A binder for this site has to cover a mixed surface, where greasy patches lie among charged and polar side chains along a helix and its neighboring loops. The problem is to bury the former while leaving the latter with partners or access to water. The target is a DUF3024 domain-containing protein from Vibrio, and the starting design is a helical minibinder of 88 residues. All structures here, and every verdict on whether binding rises, falls or holds, come from computation rather than measurement.

Target sequence: MSVVNLILHQLEKAAELACHRRNQNLPFEVGTANYAVVEQGVVFMQNHYKMDSNHSDYSSVVAKITYTEHPLYWSLWLRQETQGTETWIPYEYLSGSRTLKEVIEVVVMDPHNSIWFQK

Starting binder: QASEDELLEFFEKFLENEIDIALFEIEILKEENGGDDNVDEKVKKIIEEYLKYFEAFFKIFPKQNKSVDSSELSKIYQNLLNYLKRLQ

Structure prediction before any mutation:
Amino acid sequence: MSVVNLILHQLEKAAELACHRRNQNLPFEVGTANYAVVEQGVVFMQNHYKMDSNHSDYSSVVAKITYTEHPLYWSLWLRQETQGTETWIPYEYLSGSRTLKEVIEVVVMDPHNSIWFQK
Amino acid sequence: QASEDELLEFFEKFLENEIDIALFEIEILKEENGGDDNVDEKVKKIIEEYLKYFEAFFKIFPKQNKSVDSSELSKIYQNLLNYLKRLQ
């Protein structure tokens, strides 16, 4: 197994647990947290379920975690839309860390309410 | 190619993150099972899986396990083994 595969496996497990923890504390009506593994790391999305019976469900990409190898370092990005163009901006309160737990705790807790429910 | 020091630094940090993930998984398990007697068996299985990473690491870097002045990772490994023994 390559170093990249070790990093992505570790990050995938962390993301899975983060989404699990977040979903424990959210009413179903708000939607669910989910993730996908991508080449650069993982992306997080909020799945939304319409309350009326003739709706379409949808997902909003909200954040991603990317990595480096040497040193092993984790970067947290938020999805931002400006005039129809979507970009990635560093998370203002913690753009990165050597410690995966620190980044994952921010994703779970969303202490500034700016990751999962952007206004 | 990465030097031995770069590989050692990578794997030390990687194992620290693995421990954090194991503890996070155990925390969730205990919350969901609320004092269930089966919790110890589930925790034991989680710890055993993460111990495999330490065993693979010490196979690559044997000096890190045999130091008389224990490395941080060697101390963590011994603490995990001791915790597993208490669950027996």

Each edit is made to the running best, initially the starting design, and compared with it.

## Trial 1: I21->T

What happens with I21->T, in the binder's first helix? Computed binding stays about the same. Isoleucine rests against the target's Q10 and A14, while the smaller, more polar threonine meets the target's K13 instead. One contact may compensate for the others, and I21 stays.

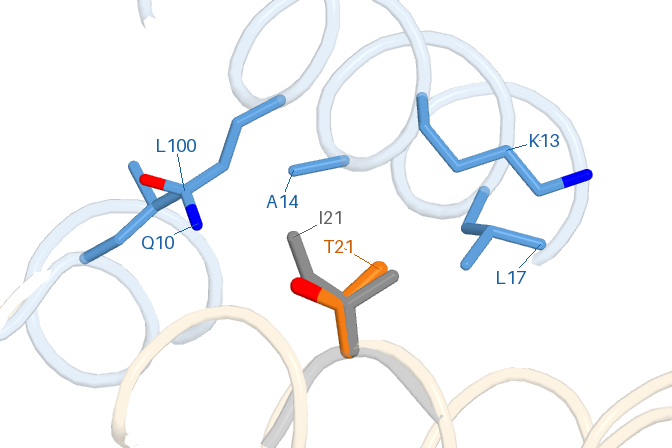
I21->T near the target's Q10, K13 and A14, with the old side chain gray, the new one orange and target residues blue. Throughout, dashed lines are the polar contacts of just the one model drawn; a bond that most other predictions lack is treated as absent in the text.

## Trial 2: K13->G

How does the binder respond to K13->G in its first helix? There is little change in computed binding. The lysine lies against the target's L72 and R98 and hydrogen-bonds to T99, whereas glycine only grazes L72. Those contacts appear dispensable here, but the edit brings no gain and is set aside.

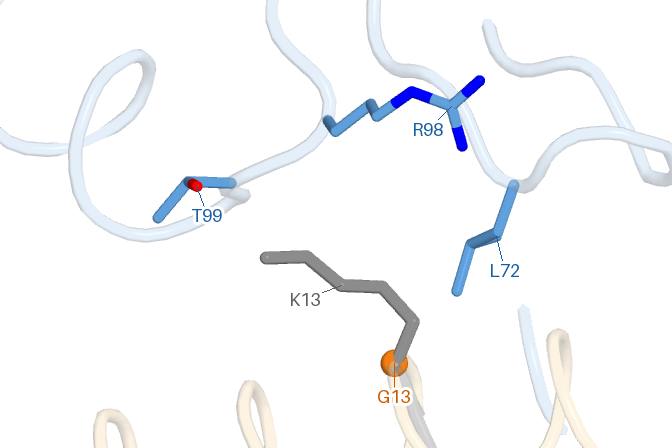
K13->G beside the target's L72, R98 and T99.

## Trial 3: A56->M

What does A56->M do in the second helix? Computed binding goes up, and this becomes the running best. Neither alanine nor methionine holds a steady contact with the target, although the binder's E6 now reaches the target's H70. The longer nonpolar side chain may act indirectly, but the contacts leave the gain largely unexplained.

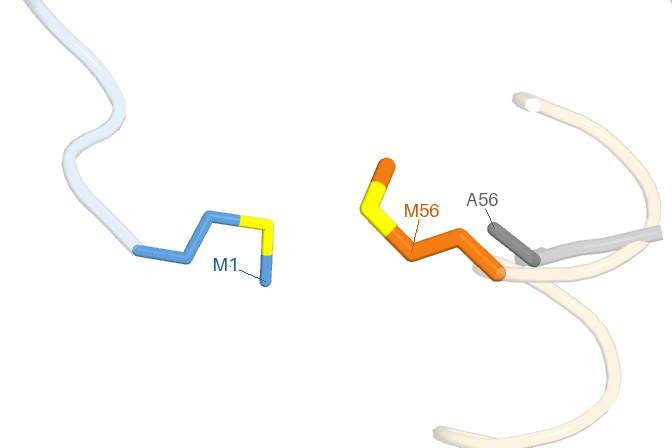
A56->M with the target's M1.

## Trial 4: E9->D

What comes of shortening a first-helix acid with E9->D? Computed binding holds level. Aspartate keeps glutamate's salt bridge to the target's R98, and the binder's F10 picks up the target's H70. Either length seems able to reach the arginine, and E9 remains.

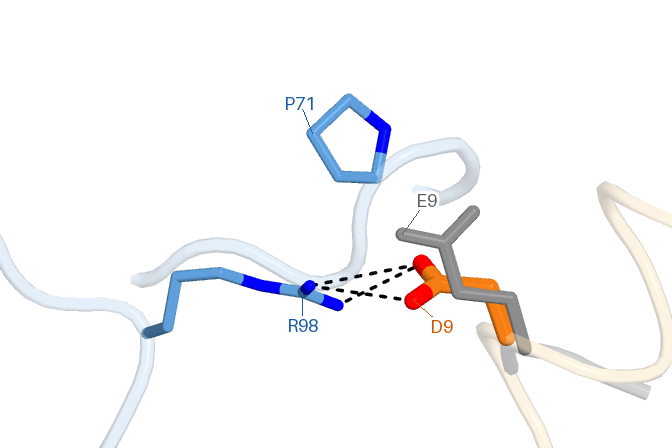
E9->D near the target's P71 and R98.

## Trial 5: I60->A

How does I60->A, in the second helix, fare? It leaves computed binding about where it was. Neither side chain steadily touches the target in this pose, so there is probably little to lose at the interface. The running best keeps isoleucine.

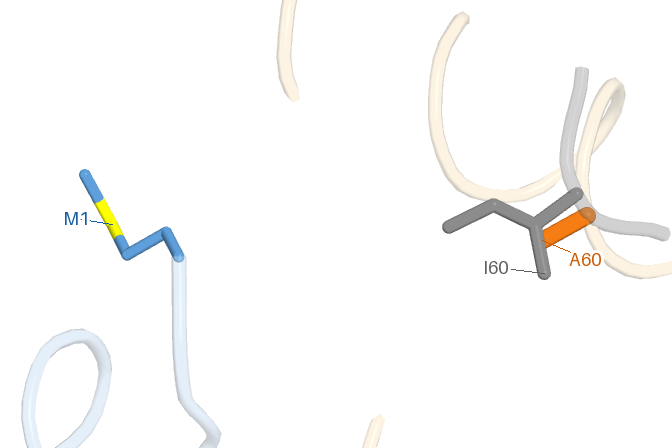
I60->A with the target's M1.

## Trial 6: E25->L

What follows from E25->L in the first helix? Computed binding goes down. Glutamate both leans on the target's L17 and forms a salt bridge with the target's K13, and leucine can do only the first. The binder's E18 and Y50 pick up that lysine, apparently without making up the loss. The edit is dropped.

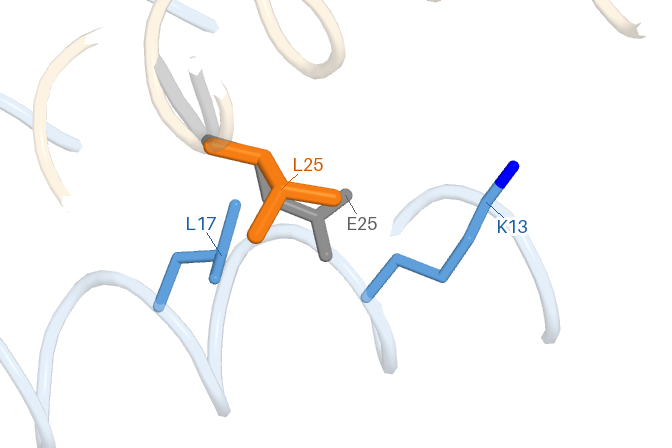
E25->L beside the target's K13 and L17.

## Trial 7: I21->V

What is the effect of I21->V? Computed binding hardly moves. In the running best, isoleucine touches the target's Q10, K13 and A14, and valine keeps only K13. Together with the threonine result, this suggests that the position tolerates a smaller branched side chain, polar or not. I21 is retained.

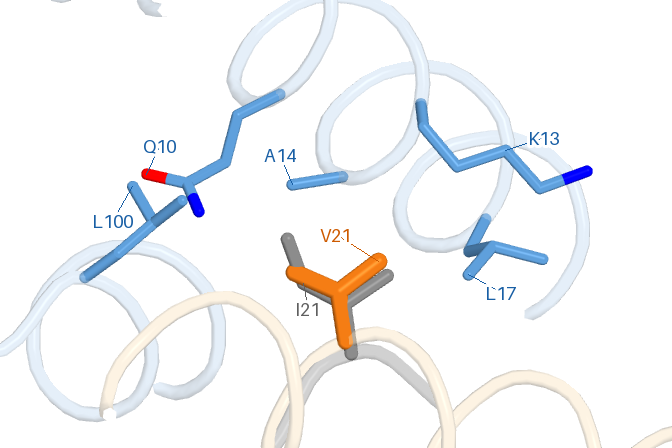
I21->V near the target's Q10, K13 and A14.

## Trial 8: Y53->N

What happens with Y53->N in the second helix? Computed binding goes up sharply, giving a new running best that also carries M56. Tyrosine brushes the target's L6 and H9, and asparagine only H9, so the new side chain offers little directly.

The larger changes lie elsewhere. The binder's F10 gains the target's E69, F14 gains I7, and F57 settles onto L6 as F11 leaves it. The binder's E6 loses the target's H70, and N17 gives up a hydrogen bond to the backbone of the target's L100. Removing the bulky ring plausibly lets the binder seat differently, with its second helix closer to the target's N-terminal end.

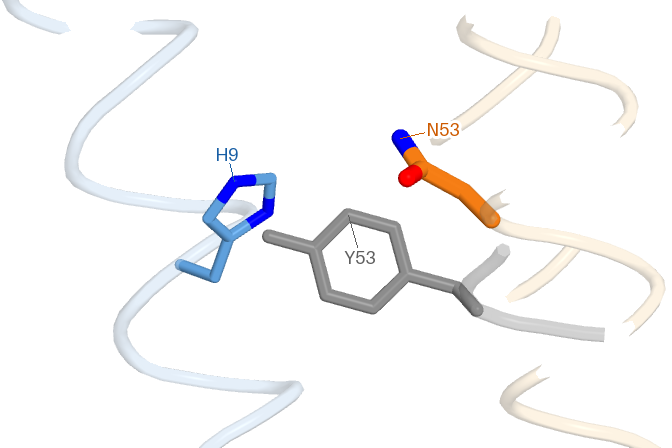
Y53->N near the target's H9, with the old binder laid onto the new pose.

## Trial 9: Q64->E

What does adding a charge with Q64->E do in the second helix? Computed binding is essentially unchanged. Glutamine touches the target's S2 and hydrogen-bonds to the backbone of M1 and V3. Glutamate loses the M1 bond but keeps the others and adds packing against V3. The trade looks even, and Q64 stays.

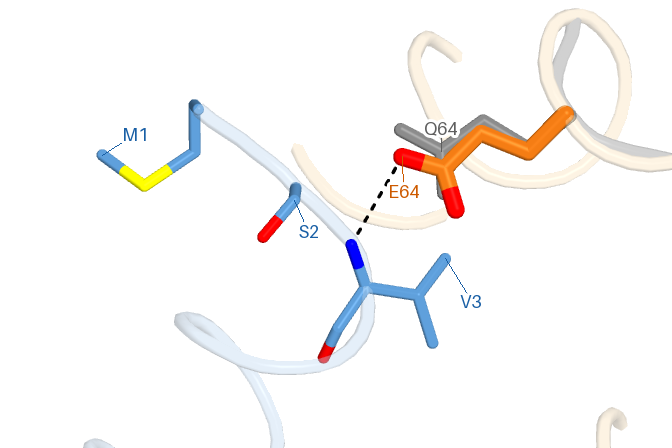
Q64->E beside the target's M1, S2 and V3.

## Trial 10: I60->A

How does I60->A play out in the new pose? Computed binding again stays level. Isoleucine now lies against the target's M1, S2 and L6, while alanine only skims M1, V3 and L6. The binder's F61 and Q64 move onto the target's V3, which may offset the loss. The edit is not kept.

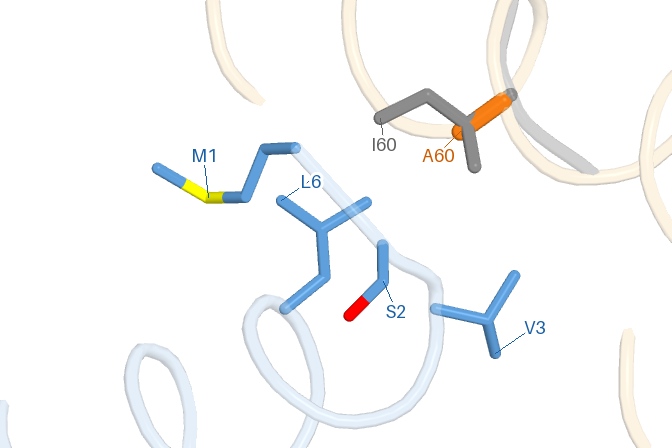
I60->A near the target's M1, S2, V3 and L6.

## Trial 11: F61->V

What about F61->V, next door in the second helix? Computed binding goes down steeply, so F61 stays. Phenylalanine only grazes the target's V3 and valine has no lasting contact, a small difference for so large a drop.

Elsewhere, the binder's F10 loses the target's E69, F14 loses I7, and N17 regains its bond to the L100 backbone. This partly undoes the rearrangement seen with Y53->N, so the ring may help support that seating.

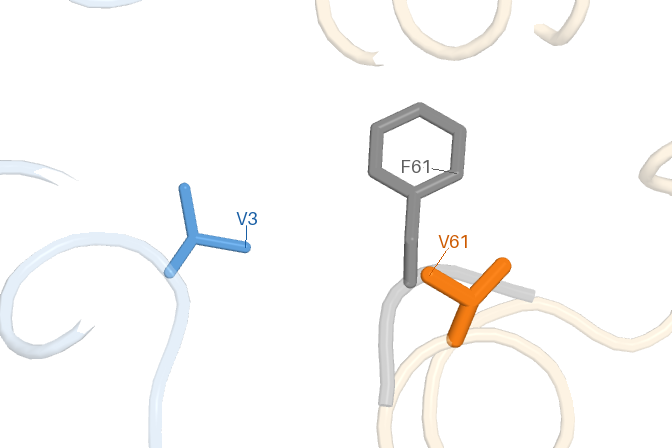
F61->V with the target's V3.

## Trial 12: Y50->W

How does the second helix take Y50->W? The result is a large fall in computed binding. Tyrosine lightly touches the target's K13 and L17, and tryptophan makes no steady contact. The same partial reversal appears, and the binder's F57 also leaves the target's L6. The larger ring may disturb how the helices sit, and Y50 is kept.

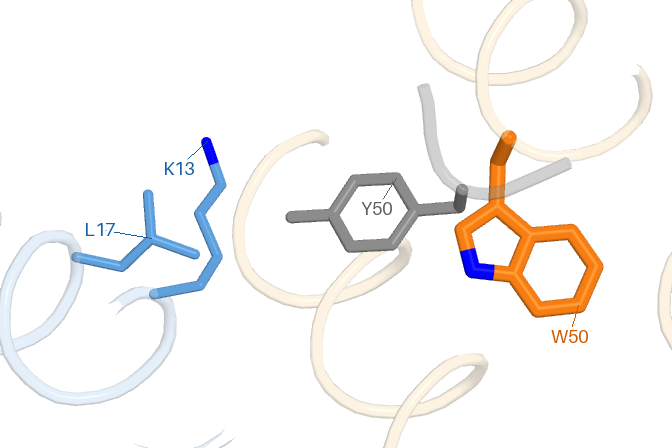
Y50->W near the target's K13 and L17.

## Trial 13: N53->Q

What does lengthening the amide with N53->Q do? Computed binding goes down a long way. Asparagine's light touch on the target's H9 disappears, the binder's F10 and F14 lose the target's E69 and I7, and F11 returns to L6. Since tyrosine and glutamine both trail asparagine, a short side chain seems to matter more than an amide alone. N53 remains.

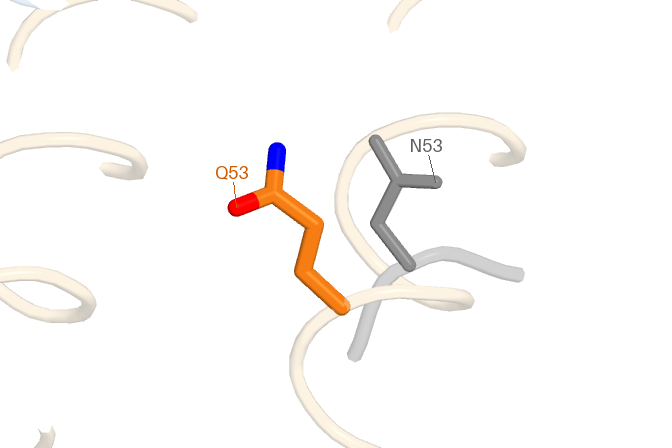
N53->Q with the old binder laid onto the new pose and no target residue close enough to be drawn.

## Trial 14: A2->P

What happens with A2->P, in the binder's N-terminal loop? Computed binding is about the same. Both residues rest against the target's H70, and proline's restricted backbone is apparently easy to accommodate ahead of the helix. The running best keeps alanine.

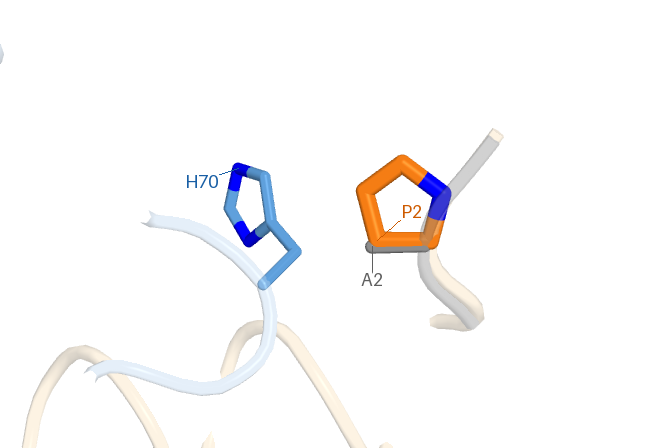
A2->P beside the target's H70.

## Trial 15: E25->S

How does a small polar residue, from E25->S, compare with the acid? Computed binding goes down heavily. Serine still touches the target's L17, but it is short and uncharged, and the salt bridge to the target's K13 is gone. The binder's F10 and F14 again lose the target's E69 and I7. Polarity alone appears insufficient, and the edit is dropped.

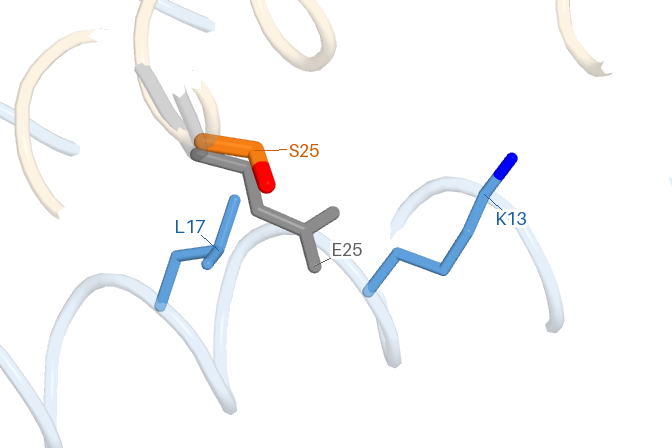
E25->S beside the target's K13 and L17.

## Trial 16: E32->W

What comes of E32->W, at the far end of the first helix? There is a sharp drop in computed binding. Glutamate lies against the target's H20 and hydrogen-bonds to both H20 and Q24, while tryptophan merely rests on Q24. The distant F10 and F14 contacts slip as before. This polar patch seems to favor a hydrogen-bond acceptor over a large ring, so E32 stays.

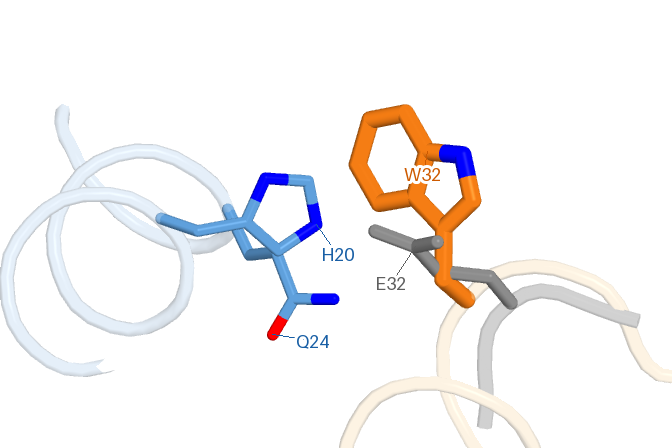
E32->W near the target's H20 and Q24.

## Trial 17: E31->D

What does E31->D do one position earlier? Computed binding holds steady. Both acids form a salt bridge with the target's R21, whose long, flexible side chain can probably adjust to either. The running best is unchanged.

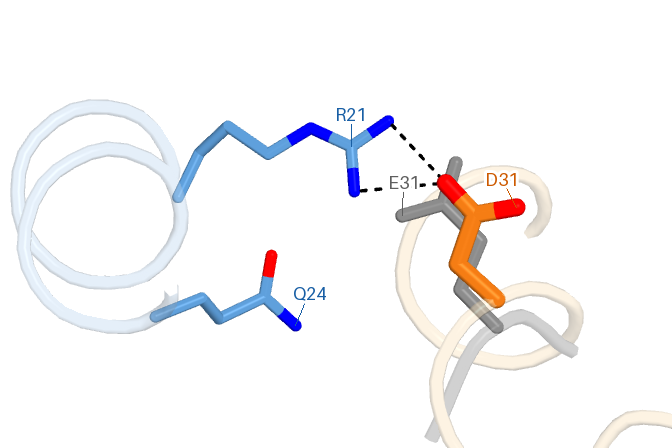
E31->D near the target's R21 and Q24.

## Trial 18: E25->A

What is the effect of E25->A? Computed binding goes down by a wide margin, and E25 is kept. Alanine favors helices and preserves the contact with the target's L17, but the salt bridge goes and the F10 and F14 contacts slip again. Leucine, serine and alanine differ in size and polarity, yet all lose the pairing with the target's K13, which points to charge as the missing property.

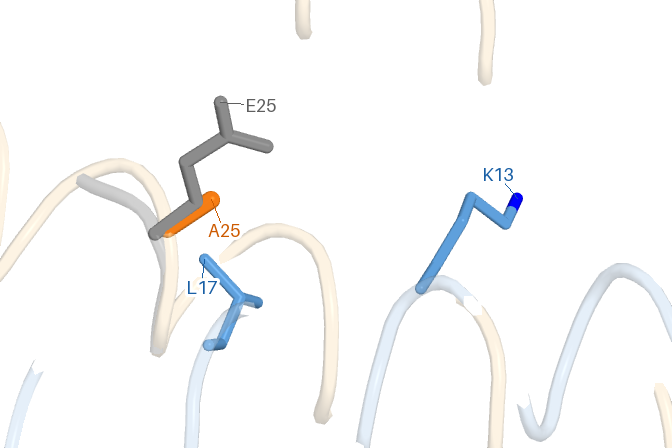
E25->A beside the target's K13 and L17.

## Trial 19: F10->L

How does F10->L fare in the first helix? Computed binding goes down markedly, and the edit is discarded. Leucine touches the same target residues as phenylalanine: V3, I7, E69 and L72. However, the binder's K13 loses the target's T99 and F57 leaves L6. The broad, flat ring probably fills this mostly greasy patch better and steadies the contacts around it.

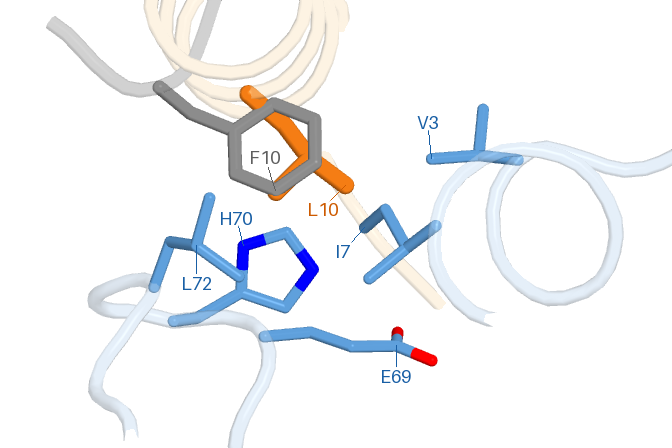
F10->L among the target's V3, I7, E69, H70 and L72.

## The resulting design

The best design overall carries A56->M and Y53->N. Its computed binding is far above that of the start, and its interface is predicted with confidence. In this pose, the binder's M56 joins F57 and I60 against the target's L6.

Final binder: QASEDELLEFFEKFLENEIDIALFEIEILKEENGGDDNVDEKVKKIIEEYLKNFEMFFKIFPKQNKSVDSSELSKIYQNLLNYLKRLQ

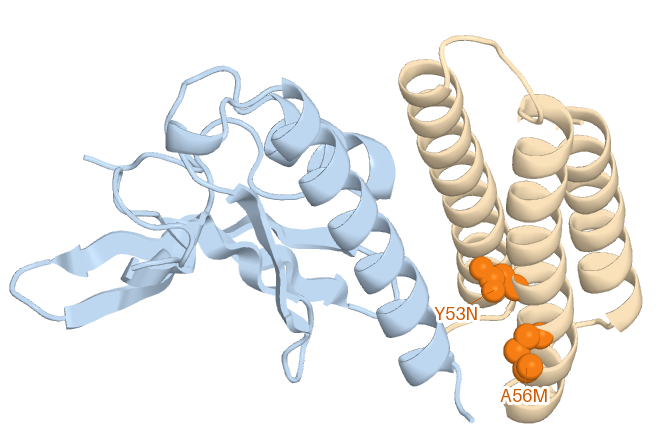
The whole final complex, with the target pale blue, the binder pale orange and the side chains that differ from the start as orange spheres.

## What this target wants

The predictions favor nonpolar cover for the target's V3, L6, I7 and L72, with an aromatic ring at binder position 10. The binder's F14 shares that patch, while F24 and I28 cover the area around the target's L17, though none of these three was varied.

Along the polar stretch, they favor an acid at binder position 25 for the target's K13, and glutamate at 32 for the target's H20 and Q24. Either acid serves at 9 and 31, opposite the target's R98 and R21. In the second helix, the preferred residues are a short asparagine at 53, methionine at 56, tyrosine at 50 and phenylalanine at 61. Binder positions 2, 13, 21, 60 and 64 tolerate the substitutions tried.

The changes to avoid are removing the charge at 25, replacing the rings at 10 or 61 with smaller aliphatic side chains, putting tryptophan at 32 or 50, and lengthening the side chain at 53. Several of these positions scarcely touch the target, so predicted binding seems to depend on how the whole binder is seated as well as on its direct contacts.